A binder for this site has to cover exposed greasy side chains while living with the charges scattered among them. The target is a universal stress family protein from Veillonellaceae, possibly a single domain of it, and the site mixes phenylalanine, isoleucine and methionine with arginine, lysine, aspartate and loop backbone. All structures and outcomes here come from a model, so they are plausible predictions that no experiment has checked.

Target sequence: MNGYKKIVVPYDGSTHAQLALDHAASLAKVTGGTLIILYVASLTSAMTRISGFFGSYDAGAVAEQVQQKGEVVLHKAKASVPVEIETDEIFEVGSPGAVIISVADRIGAELIVMGSRGLGTFAGVALGSVSTYVLEHAKIPVIVVK

Starting design, a 67-residue minibinder: NEKKRRMLRLLRQDMREYEEEERRIERQIRENRGSEDEDDLIQDREDVRFVMRIVRRFIRRLERELQ

The two are predicted to dock like this:
Amino acid sequence: MNGYKKIVVPYDGSTHAQLALDHAASLAKVTGGTLIILYVASLTSAMTRISGFFGSYDAGAVAEQVQQKGEVVLHKAKASVPVEIETDEIFEVGSPGAVIISVADRIGAELIVMGSRGLGTFAGVALGSVSTYVLEHAKIPVIVVK
Amino acid sequence: NEKKRRMLRLLRQDMREYEEEERRIERQIRENRGSEDEDDLIQDREDVRFVMRIVRRFIRRLERELQ
């Protein structure tokens, strides 16, 4: 195993995530690897309550709004990467740290490159807790960019 | 209508928590004006506002249904 062919880059649109993406892009240019840009949507308790109380049409409308927001963020990320670097975008719902680990395992990623902060703004996430969680639980190399 | 009134109370409580979080972020923006963190804090505020808009829509729907 070598060359870092699949690099997961968690991205929420923050300056810290952008810095991490920029570093990952520089690395991918050397390795010939693909950047897997990952957006994780955390549903709040209110959004979960709404989805459970109202019918499937209303739950779907909430999910669509959440997905549209994530697609805007992922489009920004893709647009910021030099065109010669291959990218894929993944949208997931869940707890950021757990989702990052799960996605990396599922796709056979060889490296995670992420910011030291961000990735869970108002879901009760302590500053830097996502990167700490990923460092503790990942089974592949992790680069935390400051 | 009992289930709807209970849900409305829960969503109003959620809204109060989000309004408190928005105020907290607003203070942090003022404390970090001109710093590297300002843009990320503004993004945080907009993320809270996004959730508040969704919740507010369903609060207003329940208010109409209970009228």

The binder meets the target with two helices. Every change is to the binder, and each mutant is built on and compared with the current lead, initially the starting design.

## Mutant 1: M7D, D47S

Binder M7 rests against target R49 and F53, while binder D47 forms a salt bridge with target K69 and touches F122. With both replaced, the design ranks far worse. The model cannot place it reliably, so there are no new contacts to read. Losing a greasy contact and an ion pair together may be too much.

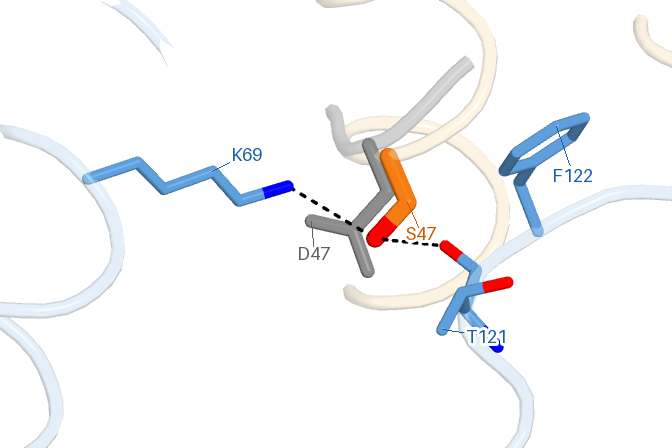
D47S near target K69, T121 and F122, with the old side chain gray, the new one orange and target residues blue. The close-ups each come from a single predicted structure, whose polar contacts are dashed; the description keeps to bonds found in a majority of the models.

## Mutant 2: L11S, I54Y

Binder L11 leans on target I50, and binder I54 on target V62 and Q65. Computed binding drops sharply. Serine hardly reaches the target, while tyrosine meets target M47, I50 and V62, and contacts shift elsewhere. A gap on one helix and extra bulk on the other probably upset the fit.

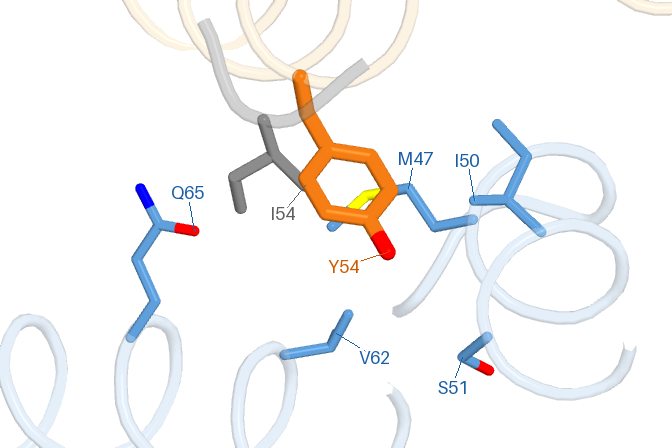
I54Y among target M47, I50, V62 and Q65.

## Mutant 3: L10Q, E36K, V51E, R61M

Binder L10 touches target R49, E36 grazes target T15, and V51 sits against target T44, M47 and F122. Binder R61 lies on target F54 and pairs with D58. The mutant comes out behind in the prediction. The first two positions keep their contacts, but E51 retains only target M47, and M61 loses the salt bridge. That loss, or a charge beside methionine, could be responsible.

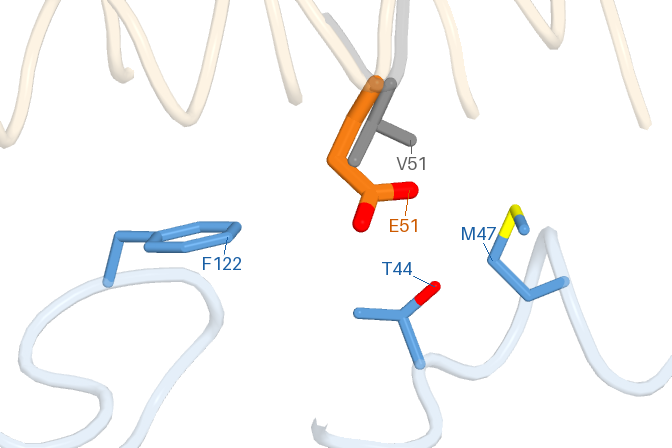
V51E beside target T44, M47 and F122.

## Mutant 4: D14P, F58K

Binder D14 touches target A46 and pairs with R49. Binder F58 nestles among target I50, F54, D58 and V62. These changes are computed to be strongly unfavorable, and no dependable pose emerges. Proline removes an ion pair and may kink the first helix, while lysine brings charge into a mostly greasy patch. Either could suffice.

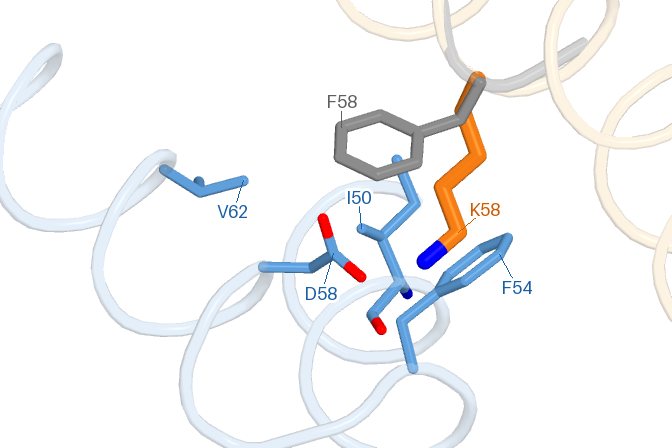
F58K, laid onto the earlier design's pose, with target I50, F54, D58 and V62.

## Mutant 5: Q43L, D47N

Binder Q43 hydrogen-bonds to the backbone of target D12, and binder D47 has its salt bridge to target K69. The mutant ranks better and becomes the current lead. Leucine settles against target G13 and S14, and asparagine holds K69 with a hydrogen bond. A neutral partner seems to satisfy that lysine, though the gain could come from either change.

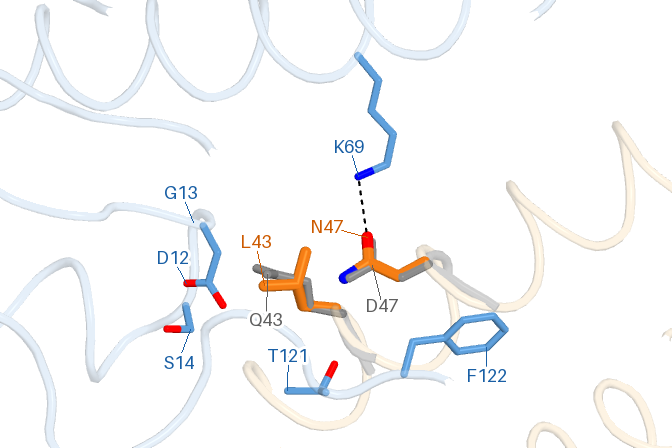
Q43L and D47N with target D12, G13, S14, K69 and F122.

## Mutant 6: M7I, Y18I

Binder M7 spans target R49 and F53. Binder Y18 hydrogen-bonds to target T44 and touches A46 and F122. The two isoleucines are predicted to destabilize the complex. I7 keeps only target F53, and I18 just brushes target A46. The shorter, branched side chains apparently lack the reach.

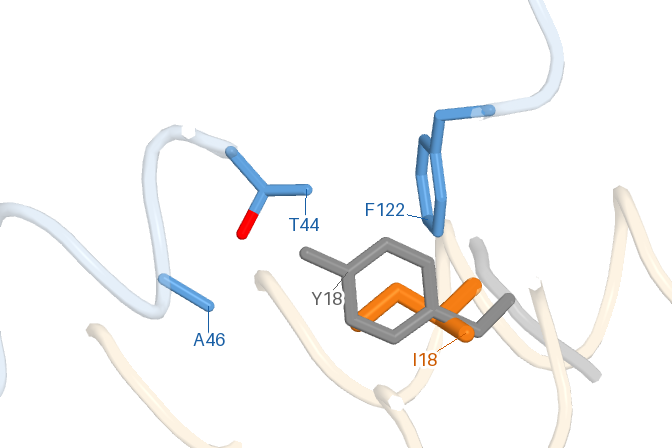
Y18I near target T44, A46 and F122.

## Mutant 7: V51N, F58Y

In the current lead, binder V51 touches target T44 and F122, and binder F58 occupies the patch around target I50 and F54. Computed binding goes up, and both changes carry forward. Tyrosine stays in the patch, trading contact with target V62 for a hydrogen bond to target D58. N51 makes little contact, but binder D40, L43 and D44 now all reach target L119. The benefit may lie in the new bond or in this resettling against the loop.

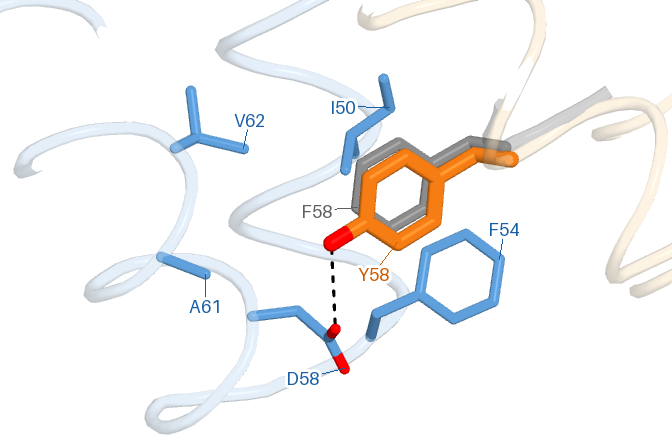
F58Y among target I50, F54, D58 and V62.

## Mutant 8: L11I, D40N, N51Q, R57E

Binder L11 contacts target I50, and D40 hydrogen-bonds to the side chain and backbone of target T15. Binder N51 skims target T44 and M47, and R57 hydrogen-bonds to target Q65. The result ranks worse. N40 preserves the aspartate's contacts and Q51 rests on target M47, but I11 draws back from target I50 and E57 has no lasting partner. The looser fit at 11 is one plausible cause.

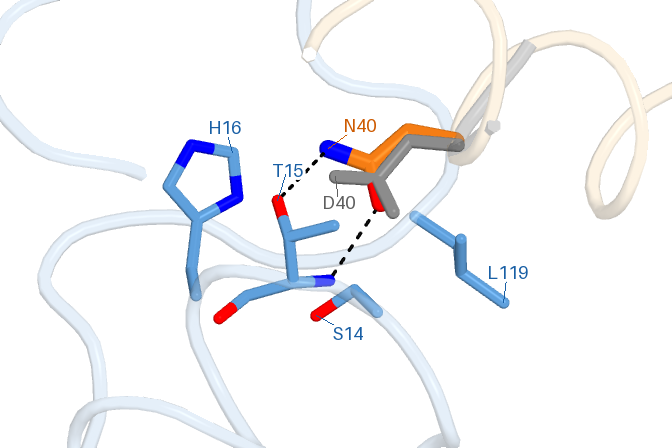
D40N beside target S14, T15, H16 and L119.

## Mutant 9: K3G, Y18F, R57P, R60E

Binder K3 only grazes target F53, and R60 has no regular partner. Binder Y18 and R57 hydrogen-bond to target T44 and Q65, respectively. This mutant comes out ahead in the prediction and becomes the current lead with all four changes.

F18 lies against target T44 and A46, and P57 and E60 stay clear of the target. Elsewhere, binder L11 gains target R49 and binder I54 gains target M47. Better nonpolar packing may outweigh the lost hydrogen bonds. Proline usually strains a helix, so its presence here is no evidence that it helps.

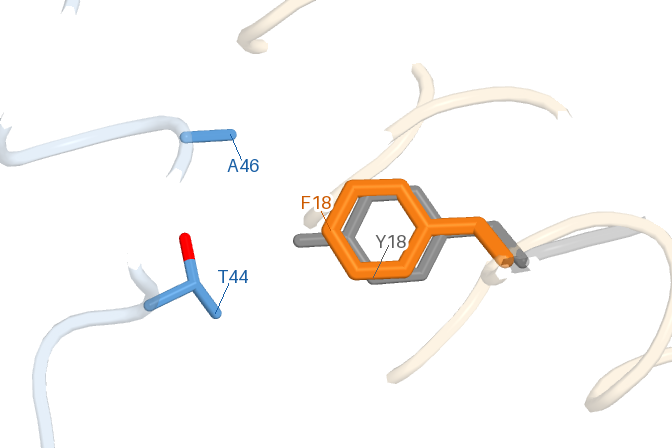
Y18F next to target T44 and A46.

## Mutant 10: L11Y, I54A, V55L, L62A

Binder L11 touches target R49 and I50, and I54 covers target M47, V62 and Q65. Binder V55 skims target A46 and I50, and L62 rests on target F54. The combination is predicted to destabilize the complex severely. Y11 gains target F53, F54 and a hydrogen bond to the R49 backbone, and L55 meets target A46. However, A54 makes only faint contact, A62 shifts to target F53, and binder Y58 loses its hydrogen bond. The added bulk probably cannot make up for what the alanines leave empty.

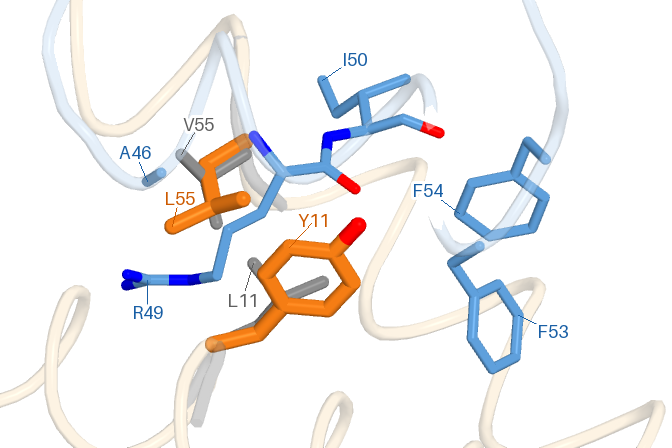
L11Y and V55L with target A46, R49, I50, F53 and F54.

## Mutant 11: F18V, Y58E

Binder F18 covers target T44 and A46, while binder Y58 contacts target I50, F54 and D58. Without these rings, the design ranks far worse. Valine loses hold of the target, and glutamate keeps only target I50 while sitting close to the negative target D58. Lost packing and charge repulsion likely add up.

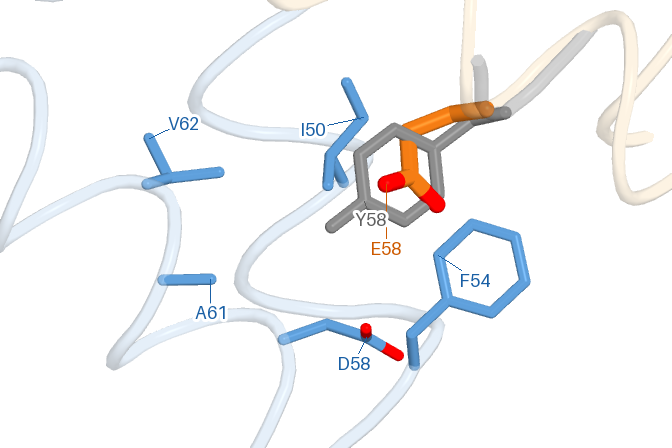
Y58E among target I50, F54, D58 and V62.

## Mutant 12: E36D, F50W, N51Q, I54K

Binder E36 and N51 touch the target only lightly. Binder F50 lies across target M47, Q65, V66 and K69, beside binder I54 on target M47, V62 and Q65. Computed binding goes down. D36 remains peripheral, tryptophan keeps the phenylalanine's partners, and Q51 adds a hydrogen bond to target T44. K54 loses target V62 and puts a charge near nonpolar surface, making it a likely suspect.

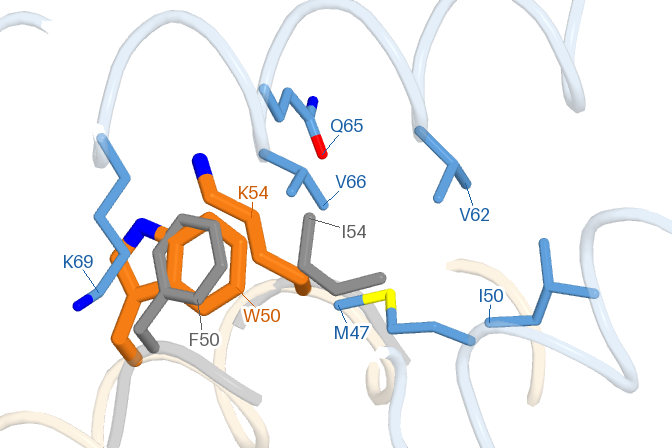
F50W and I54K with target M47, V62, Q65, V66 and K69.

## Mutant 13: K4Q, Y58F

Binder K4 leans on target F53, and the hydroxyl of binder Y58 bonds to target D58. The prediction is essentially unchanged, and the current lead stays. Glutamine still touches target F53, and phenylalanine gives up the hydrogen bond but regains target V62. The ring seems to matter more than the hydroxyl, so that bond alone is unlikely to explain mutant 7.

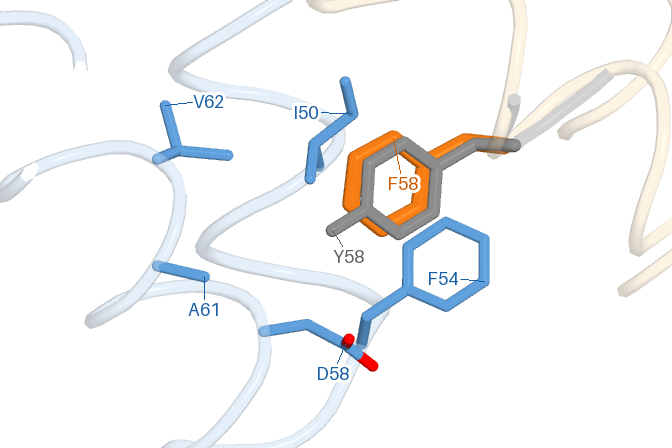
Y58F among target I50, F54, D58 and V62.

## Mutant 14: D14E, L43F, D44E, L62V

Binder D14 pairs with target R49, and L62 touches target F54. Binder L43 and D44 both meet target L119, with D44 also bonded to the target G120 backbone. The set is computed to be unfavorable. E14 keeps the salt bridge and adds a hydrogen bond to target S45, F43 adds target G13, and V62 keeps its partner. Position 44 loses target L119 and binder L11 loses target R49, but the contacts offer no clear explanation.

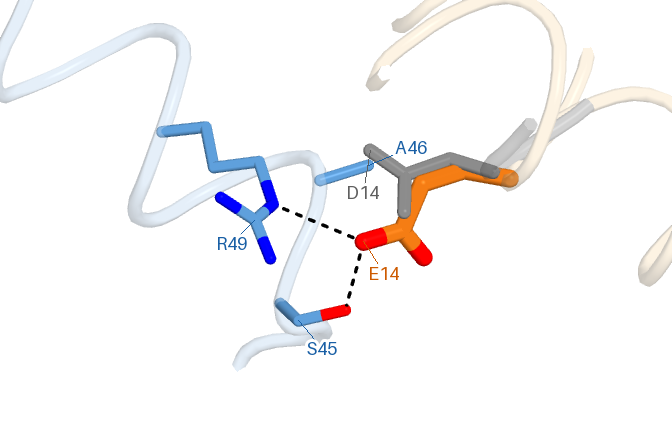
D14E near target S45, A46 and R49.

## Mutant 15: E36I, D44N

Binder E36 brushes target T15, and binder D44 touches target L119 and bonds to the G120 backbone. The mutant ranks about level with the current lead and is not kept. Isoleucine makes no lasting contact, asparagine keeps L119 without the hydrogen bond, and binder L43 picks up target G13. Neither acidic group appears essential.

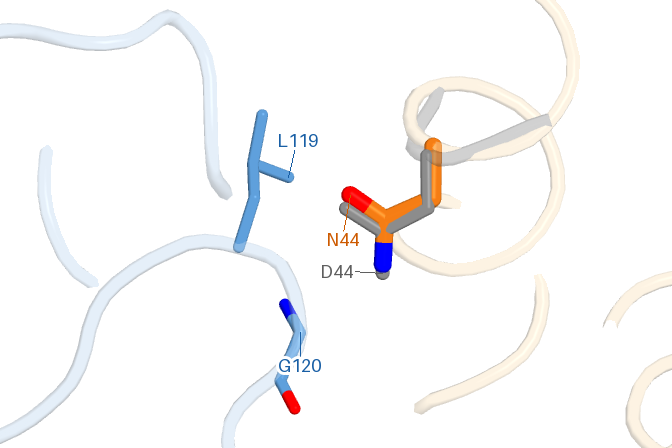
D44N beside target L119 and G120.

## Mutant 16: G3Y, N47R, F50M, Y58H

Binder G3 sits at the fringe near target F53, and N47 bonds to target K69. The rings of binder F50 and Y58 cover the patches around target M47 and I50, respectively. This design falls far behind in the prediction. Y3 adds little, R47 loses the like-charged target K69, and M50 lets go of target M47 and V66. H58 keeps the bond to target D58, yet binder L11 and I54 lose contacts. The nonpolar center probably loosens as a whole.

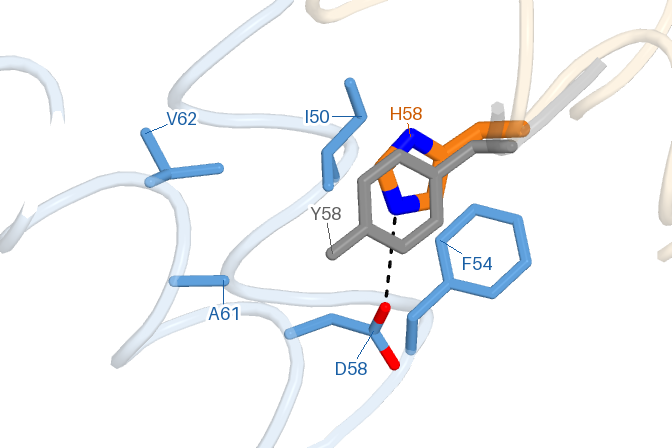
Y58H among target I50, F54, D58 and V62.

## Mutant 17: Y58N, L62F

Binder Y58 and L62 both rest on target F54, with the tyrosine also reaching target I50 and D58. Computed binding falls steeply. Asparagine holds on to target I50 alone, while F62 spreads across target F53 and F54. A ring one helical turn away apparently cannot stand in for the one at 58.

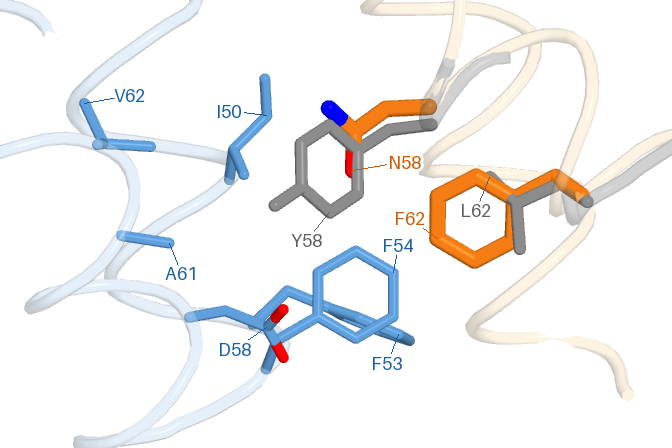
Y58N and L62F with target I50, F53, F54, D58 and V62.

## What this target wants

The best design overall is mutant 9, which carries K3G, Y18F, Q43L, D47N, V51N, R57P, F58Y and R60E. It ranks far better than the start, and the model is confident in its interface.

Final sequence: NEGKRRMLRLLRQDMREFEEEERRIERQIRENRGSEDEDDLILDRENVRFNMRIVRPYIERLERELQ

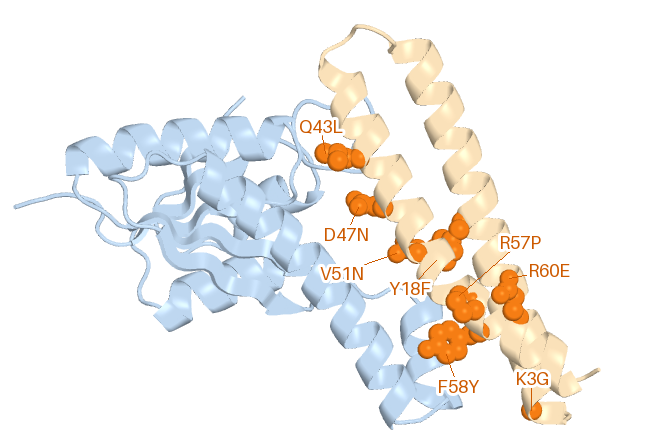
The final complex, with the target pale blue, the binder pale orange and side chains that differ from the start as orange spheres.

The predictions favor a well-fitted nonpolar center. Binder position 58 does best with tyrosine or phenylalanine against target I50 and F54. Binder F50 and I54 cover the surface around target M47, V62 and Q65, and an aromatic ring at 18 reaches target T44 and A46. Binder M7, L11 and L62 complete the cover over target R49, I50, F53 and F54.

Around that center, the favored design pairs binder D14 with target R49, binder R61 with target D58, and binder D37 with target R117. Binder D40 bonds to target T15, a neutral N47 to target K69, and L43 rests on target L119. Positions 4, 36 and 44 seem more forgiving.

Because the changes came in groups, individual blame remains an inference. Still, the predictions argue against charged or smaller polar residues at 58, short branched ones at 18, and resizing 11 or 54. They also discourage proline at 14, positive charge facing target K69, and giving up snug nonpolar packing for an extra hydrogen bond.